Redesigning a minibinder against (3S)-malyl-CoA thioesterase, one variant at a time

The target is (3S)-malyl-CoA thioesterase from Cocleimonas, an enzyme that releases coenzyme A from malyl-CoA. The site poses a mixed chemical problem. Its center is a β-strand on which greasy side chains sit among charged and polar ones, so a binder has to pair with the strand's backbone, cover its hydrophobic patches and still satisfy its charges. Beside the strand lies a helix with its own mixture of small, polar and charged residues, and loops close off the edges. Everything here is computed, not measured: the structures are predicted, and a model scoring those predicted interfaces judged every change in binding.

Target sequence: MGEETKHLEDYRQMERSDFNYFFEMPTRWGDLDAFGHVNNTLYARYYESARLGYFESLMDMRFDPELSSGVIHADMKIAYIKQLHYPSDIDVGCRISRMGNSSLDLDAAIFLKGSDTLISTSRAILVWFDYKANVNKPIPEENRKMIIDFERITPA

Starting binder, a minibinder of 81 residues: HSSSYAALFRFVNPEGKYVDPDEQELYGEVHLIGEDGSAELIFEEEFTLAEWDDFFATMAAQAAAAGVTDDDELDLDIRAI

The two are predicted to dock like this:
């Protein structure tokens, strides 16, 4: 049954097989701290790039000044599990793991490219939002269907 | 100035509103995760969204001062207040 869900309280327990969407990117030499590891401050930026790609790819949500509605954060968590080294390529998986009336949980994880090596996990609580009216709104049914049809694991 | 493009790192406040980054209060907590899964709070700070980069710089410095090493795992939680 494609109706089994996965939304664990321990958001550090993510697996590469949970994800159908990946954003691939290299680490950059300029990302390194004094110890030769990618600075922990950059993981949020990697997640930002992946989230933009996810919504654009899945529902053609074009993030530009004219976008009138979309998602906005209510909460954000990042687990720092392993250090990143230069040079490396990473895959950032993204999936919607839970949907309420107006809210979405976005699970994400950073892996070393082509492997199950888990570097970091993230869970963000997003809200569907009307930017012009400055209020939340229900997830449009069209967008809800796009998510359900796309995700490998049905959102809870 | 673009509200829609930058909104992916912007937060709604507890009243369900988006406000200017200089006014959006956030609360950050950082826990050191033990091998047994225990969580020890090592750093917490109230900051505004406009201070996002400063918050992360402070987090890195405080983790180092607390003796956090490459082998340690951390959890960060940020929420609007």
């Amino acid at each position: 049954m494609g109706e089994e869900t996965k939304h664990l309280e321990d958001y550090r327990q993510m697996e590469r097989s949970d994800f159908n969407y990946f954003f691939e990117m290299p680490t950059r030499w300029g990302d390194l701290d004094a110890f030769g590891h990618v600075n922990n401050t950059l993981y949020a930026r990697y997640y930002e790039s992946a989230r933009l790609g996810y919504f654009e790819s899945l529902m053609d949500m074009r993030f530009d000044p004219e976008l009138s509605s979309g998602v906005i954060h209510a909460d954000m968590k990042i687990a720092y599990i392993k250090q990143l080294h230069y040079p490396s390529d990473i895959d950032v998986g993204c999936r919607i793991s839970r949907m309420g009336n107006s809210s979405l949980d976005l699970d994400a994880a950073i892996f070393l490219k082509g492997s199950d090596t888990l570097i970091s996990t993230s869970r963000a609580i997003l809200v569907w939002f009307d930017y012009k009216a400055n209020v939340n709104k229900p997830i449009p049914e069209e967008n809800r269907k796009m998510i359900i049809d796309f995700e490998r694991i049905t959102p809870a | 100035h673009s509200s829609s493009y930058a909104a992916l790192f912007r937060f709604v406040n507890p009243e369900g509103k988006y406000v200017d980054p200089d006014e959006q209060e956030l609360y950050g907590e950082v826990h050191l995760i033990g091998e047994d899964g225990s969580a020890e709070l090592i750093f917490e700070e109230e900051f505004t969204l406009a201070e996002w980069d400063d918050f992360f710089a402070t987090m890195a410095a405080q983790a180092a001062a607390a003796g956090v090493t490459d082998d340690d795992e951390l959890d960060l939680d940020i929420r609007a207040i």

In the starting model, two binder strands lie along the target's central strand. Binder R10 and V12 pair with the backbone of target H73, while binder L74, L76 and I78 pair with target Y80, I78 and M76. The binder's second helix, with W52, F56 and M59, covers target M76, T41 and Y80. This design was the first reference.

The first variant carried the substitutions S2F and D77L, and it brought a large predicted loss. S2 had made no steady contact, whereas D77, on the binder's fourth strand, lay against target K77 but close to the like charge of target D75. With both changes the model no longer settled on a binding arrangement. Leucine removes the repulsion but also the charge that suited K77, which may have contributed; the pair cannot be separated. The reference stayed.

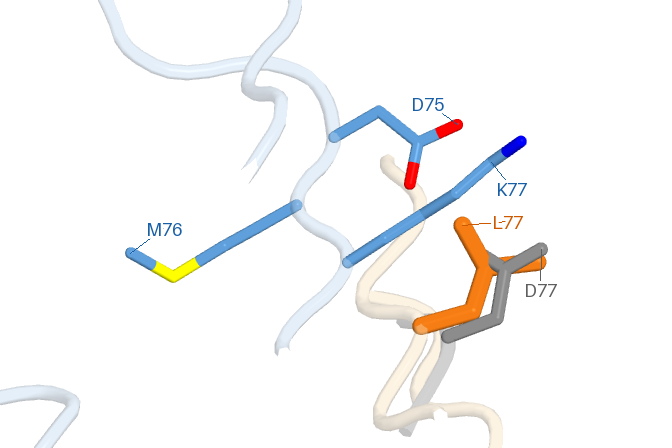
D77L, with the old side chain in gray, the new one in orange and target residues D75, M76 and K77 in blue. Throughout, dashed lines are the polar contacts of just the one model drawn; the description keeps to bonds found in a majority of the models.

Next came S4Y with L76Y, and predicted affinity was lower. S4, on the first helix, had hydrogen-bonded to the backbone of target D64; Y4 made only slight contact with target F63. On the fourth strand, Y76 kept its backbone pairing with target I78 but packed only against Y80, where L76 had covered both side chains. Contacts from binder A7, M59 and L74 also disappeared. A likely reason is that the bulkier aromatic rings fitted less well, though the blame cannot be divided. The reference was unchanged.

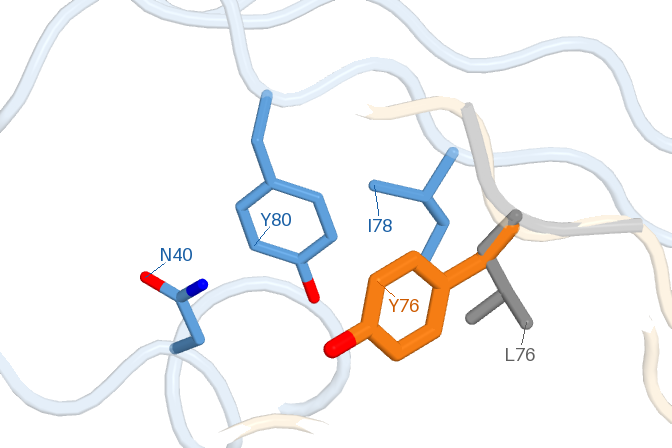
L76Y beside target residues N40, I78 and Y80.

The third variant paired K17L with Y18V in the loop after the first strand, and predicted affinity was essentially unchanged. L17 lost the side-chain hydrogen bond that K17 had made to the backbone of target N134. V18 still packed on target I72 and F129, and its own backbone still bonded to N134. Valine is smaller than tyrosine but also hydrophobic, which probably helped it keep that role. With no gain to carry forward, K17 and Y18 remained.

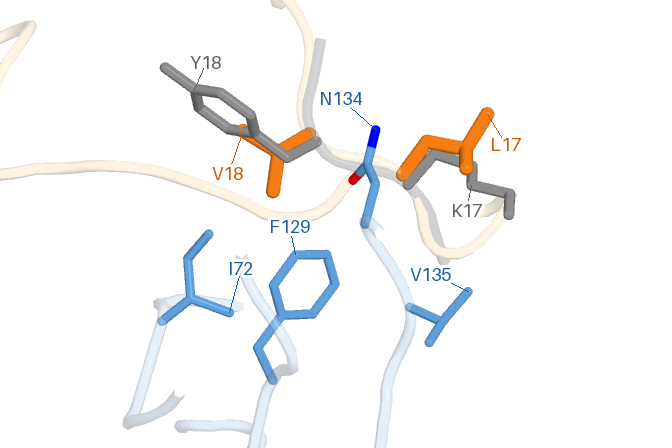
K17L and Y18V near target residues I72, F129, N134 and V135.

L8Q and M59F were then tried together, giving a predicted gain. On the first helix, L8 had packed on target L52 and F63 and made a backbone hydrogen bond to H73; Q8 rested against target E48 instead. On the second helix, F59 packed on target Y80 as M59 had. Binder F9 and F11 picked up contacts with target H73 and M76, while A7 lost its contact with Y131. Polar glutamine plausibly suits the charged E48, and phenylalanine the aromatic Y80, but neither was tested alone. This variant became the reference, with Q8 and F59 carried forward.

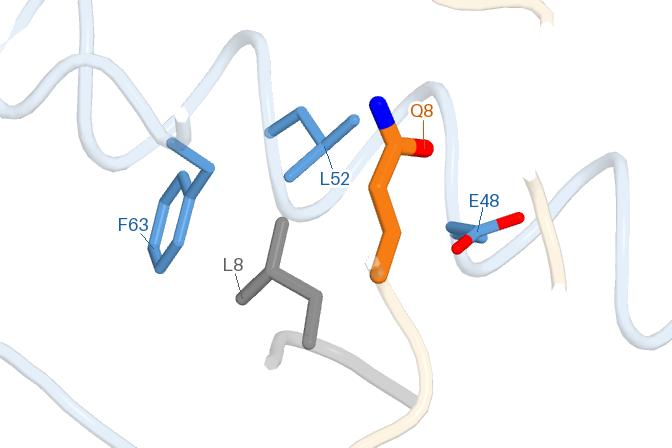
L8Q, with the old binder laid onto the new pose, near target residues E48, L52 and F63.

From that design, F11H was combined with D53L, and the result was a large predicted loss. F11, on the first strand, had packed on target H73, A74 and M76; D53, on the second helix, was only just within reach of target R45. Neither replacement appeared in a settled binding pose. Histidine is more polar than phenylalanine and so less suited to a greasy contact, which may be part of the answer, but D53L clouds it. The reference held.

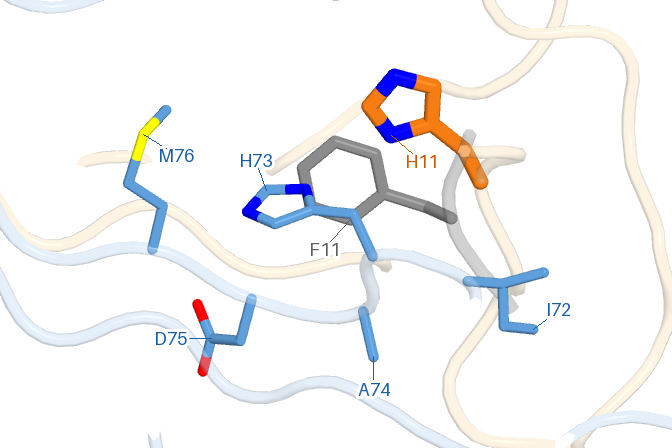
F11H near target residues I72, H73, A74, D75 and M76.

The same position was tried with leucine, F11L, alongside I33L on the second strand. This too was a large predicted loss. L11 held no steady contact with the target, although L33 packed on target R12 where I33 had only brushed it. Binder Y5 gained a contact with target F63 and D77 a salt bridge with K77, but K17 lost its hold on N134. Leucine is hydrophobic but lacks an aromatic ring, so greasiness alone may not be enough at position 11. The reference did not change.

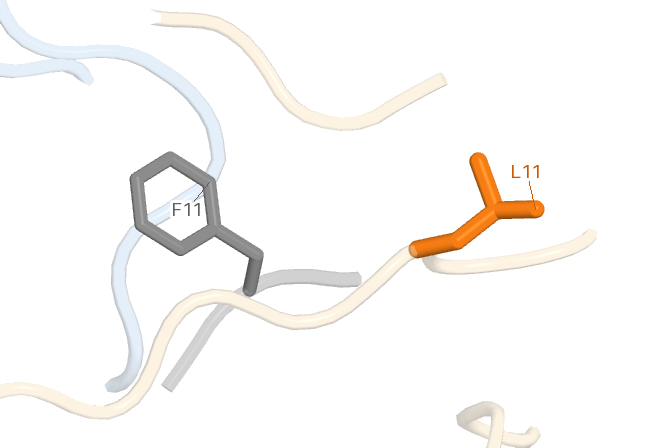
F11L, with the old binder laid onto the new pose and no target residue close enough to be drawn.

A third replacement there, F11M, came with F56M on the second helix, and predicted affinity was again lower. M11 packed on target H73 and D75 but gave up A74 and M76. M56 kept F56's contact with target T41. Methionine is long and greasy but not aromatic, which fits the idea that the ring matters at position 11, though F56M may have contributed. Both phenylalanines stayed in the reference.

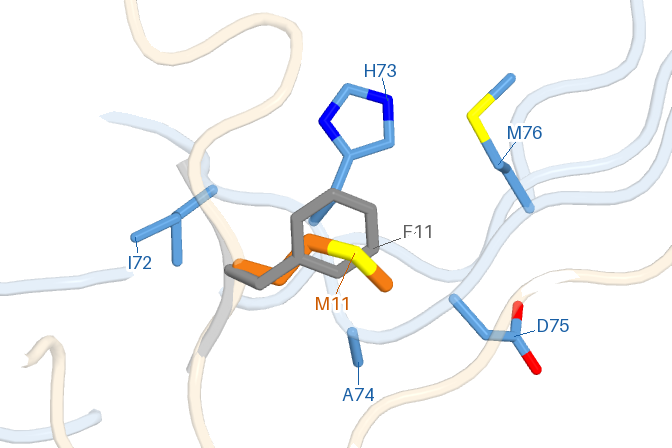
F11M near target residues I72, H73, A74, D75 and M76.

F9D and F59W followed, with no clear change in predicted affinity. F9 had packed on target A44, E48, H73 and M76. D9 kept only H73 among these, formed a salt bridge with target R51 and sat near the like charge of E48. W59 still packed on Y80 and added target N40. The new attraction and the new repulsion may have roughly offset each other, but the two substitutions were not separated. F9 and F59 were retained.

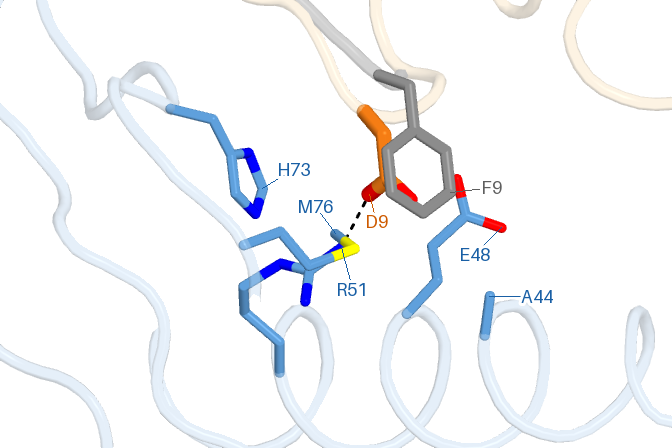
F9D near target residues A44, E48, R51, H73 and M76.

The next variant joined Y5L on the first helix to V12Y on the first strand. Predicted affinity was lower. Y5 had packed on target R45 and E48, and L5 held nothing steadily. Y12 kept its backbone pairing with H73, packed on target I72, V127, F129 and N136, and hydrogen-bonded to N136, but it lost A74. K17's bond to N134 also went. So position 12 gained contacts while the whole scored worse; losing Y5's aromatic, polar side chain may be one reason. The reference remained.

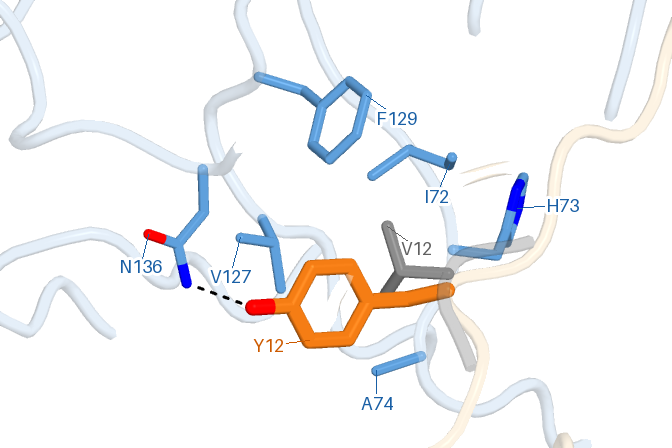
V12Y near target residues I72, H73, A74, V127, F129 and N136.

V12F was then tried with E73M, and the outcome was a predicted loss. F12 kept the pairing with H73 and packed on target I72, H73, A74 and V127, giving up F129. M73, on the fourth strand, still packed on target I81 as E73 had, but without its negative charge. Binder F9, F11 and K17 each lost a contact. The larger ring at position 12 may have disturbed its neighbors, though E73M could share the cause. V12 and E73 were kept.

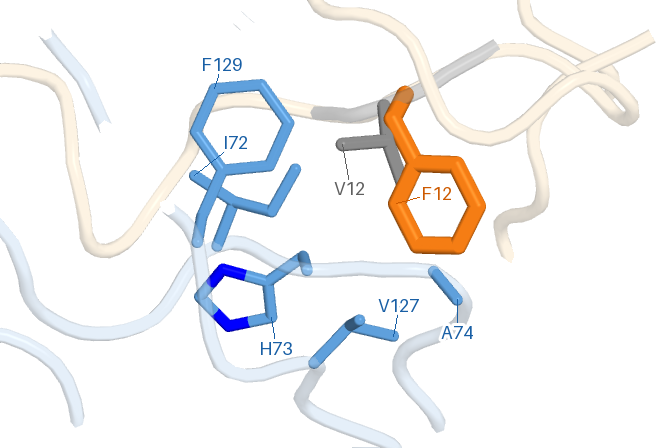
V12F near target residues I72, H73, A74, V127 and F129.

V12N came next, with D77L reappearing beside it, and this was a large predicted loss. V12 had packed on target I72, A74 and F129; with asparagine there and leucine at 77, no dependable pose emerged. Polar asparagine is a poor match for that greasy surface, a reasonable partial explanation. But D77L had also been present in the very first variant, so neither substitution can be singled out. The reference stood.

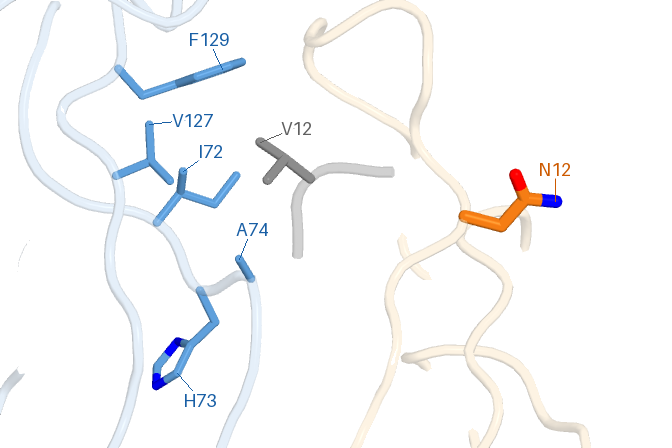
V12N, laid onto the earlier design's pose, near target residues I72, H73, A74, V127 and F129.

E73W and L76I, both on the fourth strand, produced a large predicted loss. W73 still packed on target I81. I76 kept its backbone pairing with target I78 and its contact with Y80, but no longer packed on the I78 side chain, and F11 lost M76. These modest changes do not account for so large a drop. Replacing the charged E73 with a bulky, neutral ring may have mattered, but that is only an inference. Neither change was adopted.

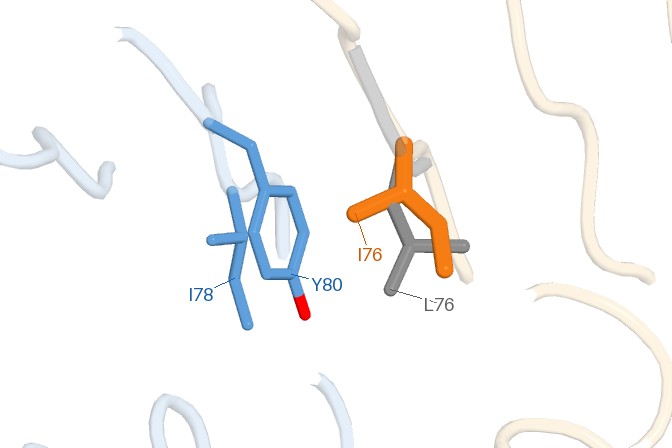
L76I near target residues I78 and Y80.

A60D on the second helix was paired with D77H on the fourth strand, and predicted affinity was higher. A60 had made no steady contact; D60 hydrogen-bonded to target N40. D77 had sat near the like charge of target D75, whereas H77 hydrogen-bonded to D75 and packed on it and on K77. Exchanging a repulsion for a polar contact is a plausible source of the gain, as is the new bond to N40, but the two were not tested apart. This variant became the reference, carrying D60 and H77.

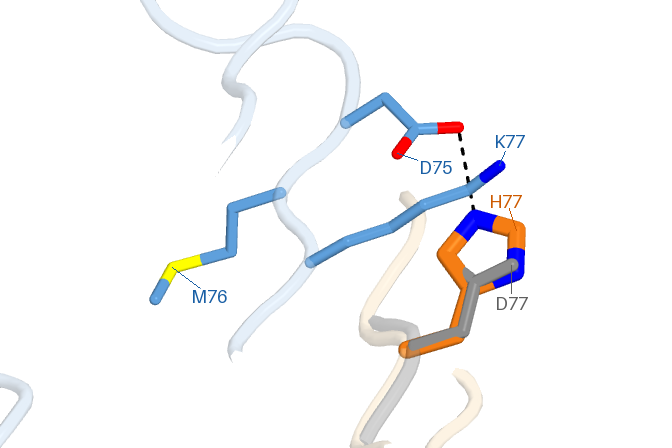
D77H near target residues D75, M76 and K77.

Q8Y and T69S left predicted affinity about where it was. Q8 had only grazed target E48 in this reference, while Y8 packed on E48 and L52. S69 lost the faint contact T69 had made with target Q83. The larger aromatic side chain reached more of the target, yet that brought no net predicted benefit, and the contacts do not explain why. Q8 and T69 stayed.

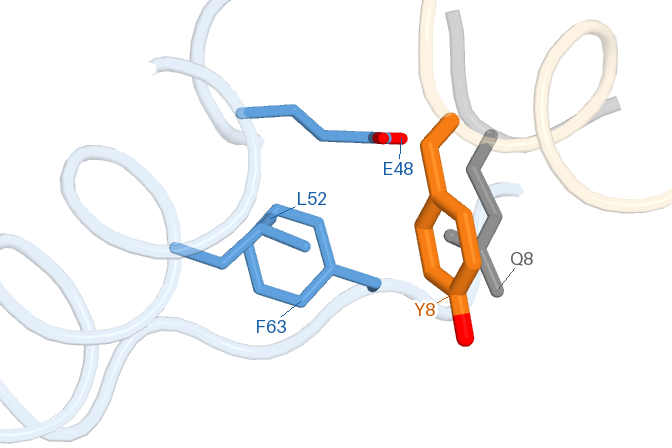
Q8Y near target residues E48, L52 and F63.

With F59I and L74P, there was a predicted loss. F59 had packed on target N40 and Y80, and I59 held neither steadily. P74 kept both the backbone pairing and the packing with Y80 that L74 had provided. The visible damage is therefore at position 59, where isoleucine is smaller than phenylalanine and has no ring, although proline's rigidity within a strand could also have cost something. The reference was not replaced.

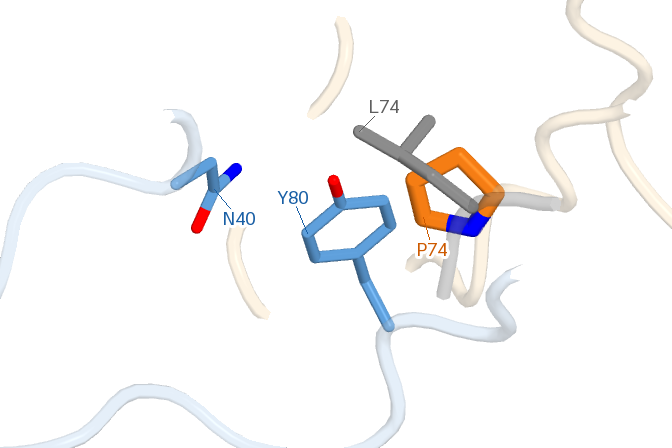
L74P near target residues N40 and Y80.

L74F and L76W put two large rings on the fourth strand, and the predicted loss was large. F74 kept L74's contacts with Y80. W76 kept its pairing with I78 but packed on target N40 and Y80 rather than on the I78 side chain. F59 lost its hold on those same two residues, N40 and Y80, and F11 lost M76. The likeliest reading is that the added bulk crowded F59 out. Both leucines remained.

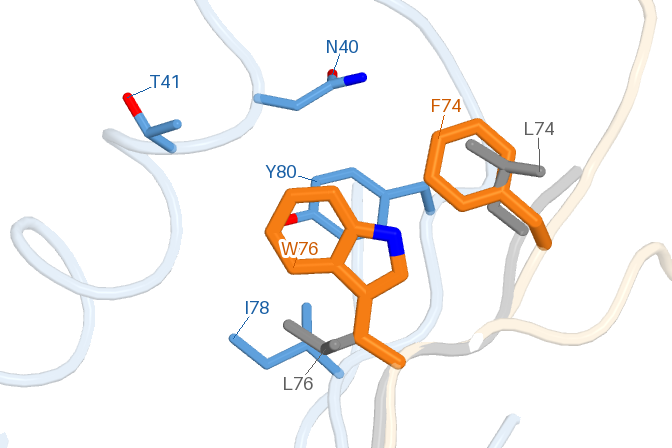
L74F and L76W near target residues N40, T41, I78 and Y80.

Y5L and V12Y were then tried again, now on the newer reference, and predicted affinity was lower once more. Y5 had packed on target R45; L5 just touched E48. Y12 again reached V127, F129 and N136, with a hydrogen bond to N136, and this time kept A74. F11 lost A74 and K17 lost its bond to N134. The wider reach of Y12 again failed to pay for the combination, perhaps because of those losses elsewhere. The reference stayed in place.

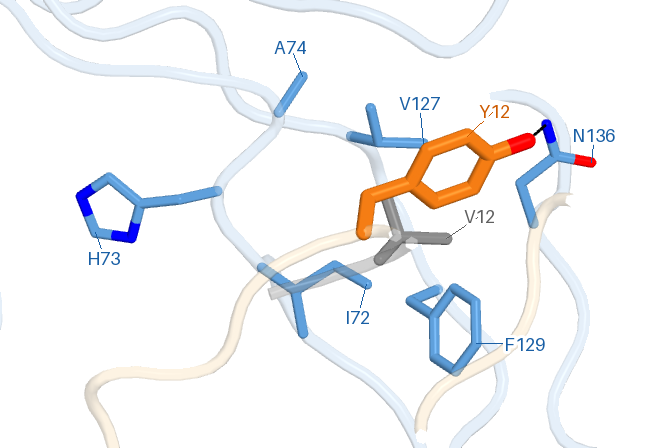
V12Y near target residues I72, H73, A74, V127, F129 and N136.

The best design overall was therefore the one carrying L8Q, M59F, A60D and D77H, with higher predicted affinity than the starting binder.

Final binder sequence: HSSSYAAQFRFVNPEGKYVDPDEQELYGEVHLIGEDGSAELIFEEEFTLAEWDDFFATFDAQAAAAGVTDDDELDLHIRAI

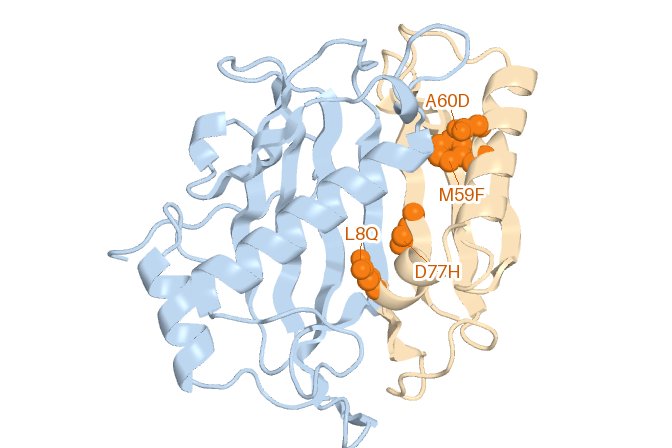
The whole final complex, with the target in pale blue, the binder in pale orange and the side chains that differ from the start as orange spheres.

For this target, the predictions favor a binder that keeps its two strands paired with the central strand and chooses side chains to suit each neighbor. Position 11 should stay phenylalanine, against target H73, A74 and M76: histidine, leucine and methionine all came with losses, though always beside a second change. Position 12 is best left as compact, greasy valine. Tyrosine, phenylalanine and asparagine there all accompanied losses, even when the larger rings touched more of the target.

On the fourth strand, leucine at 76 covers target I78 and Y80, and tyrosine, isoleucine and tryptophan all came with losses. E73 is worth keeping for its negative charge near target R12, since methionine and tryptophan both fared worse in company. At 77, histidine suits the neighboring D75 and K77 and was part of a gain, while leucine appeared in two large losses. On the second helix, an aromatic at 59 suits target Y80 and N40, with tryptophan tolerated and isoleucine not favored, and aspartate at 60 offers a bond to N40.

Positions 8, 17 and 18 look more forgiving. What to avoid is extra bulk on the paired strands, lost charge beside charged target residues, and the assumption that more contacts mean higher predicted affinity. Because every variant changed two residues, these remain leanings, best checked with single substitutions and then at the bench.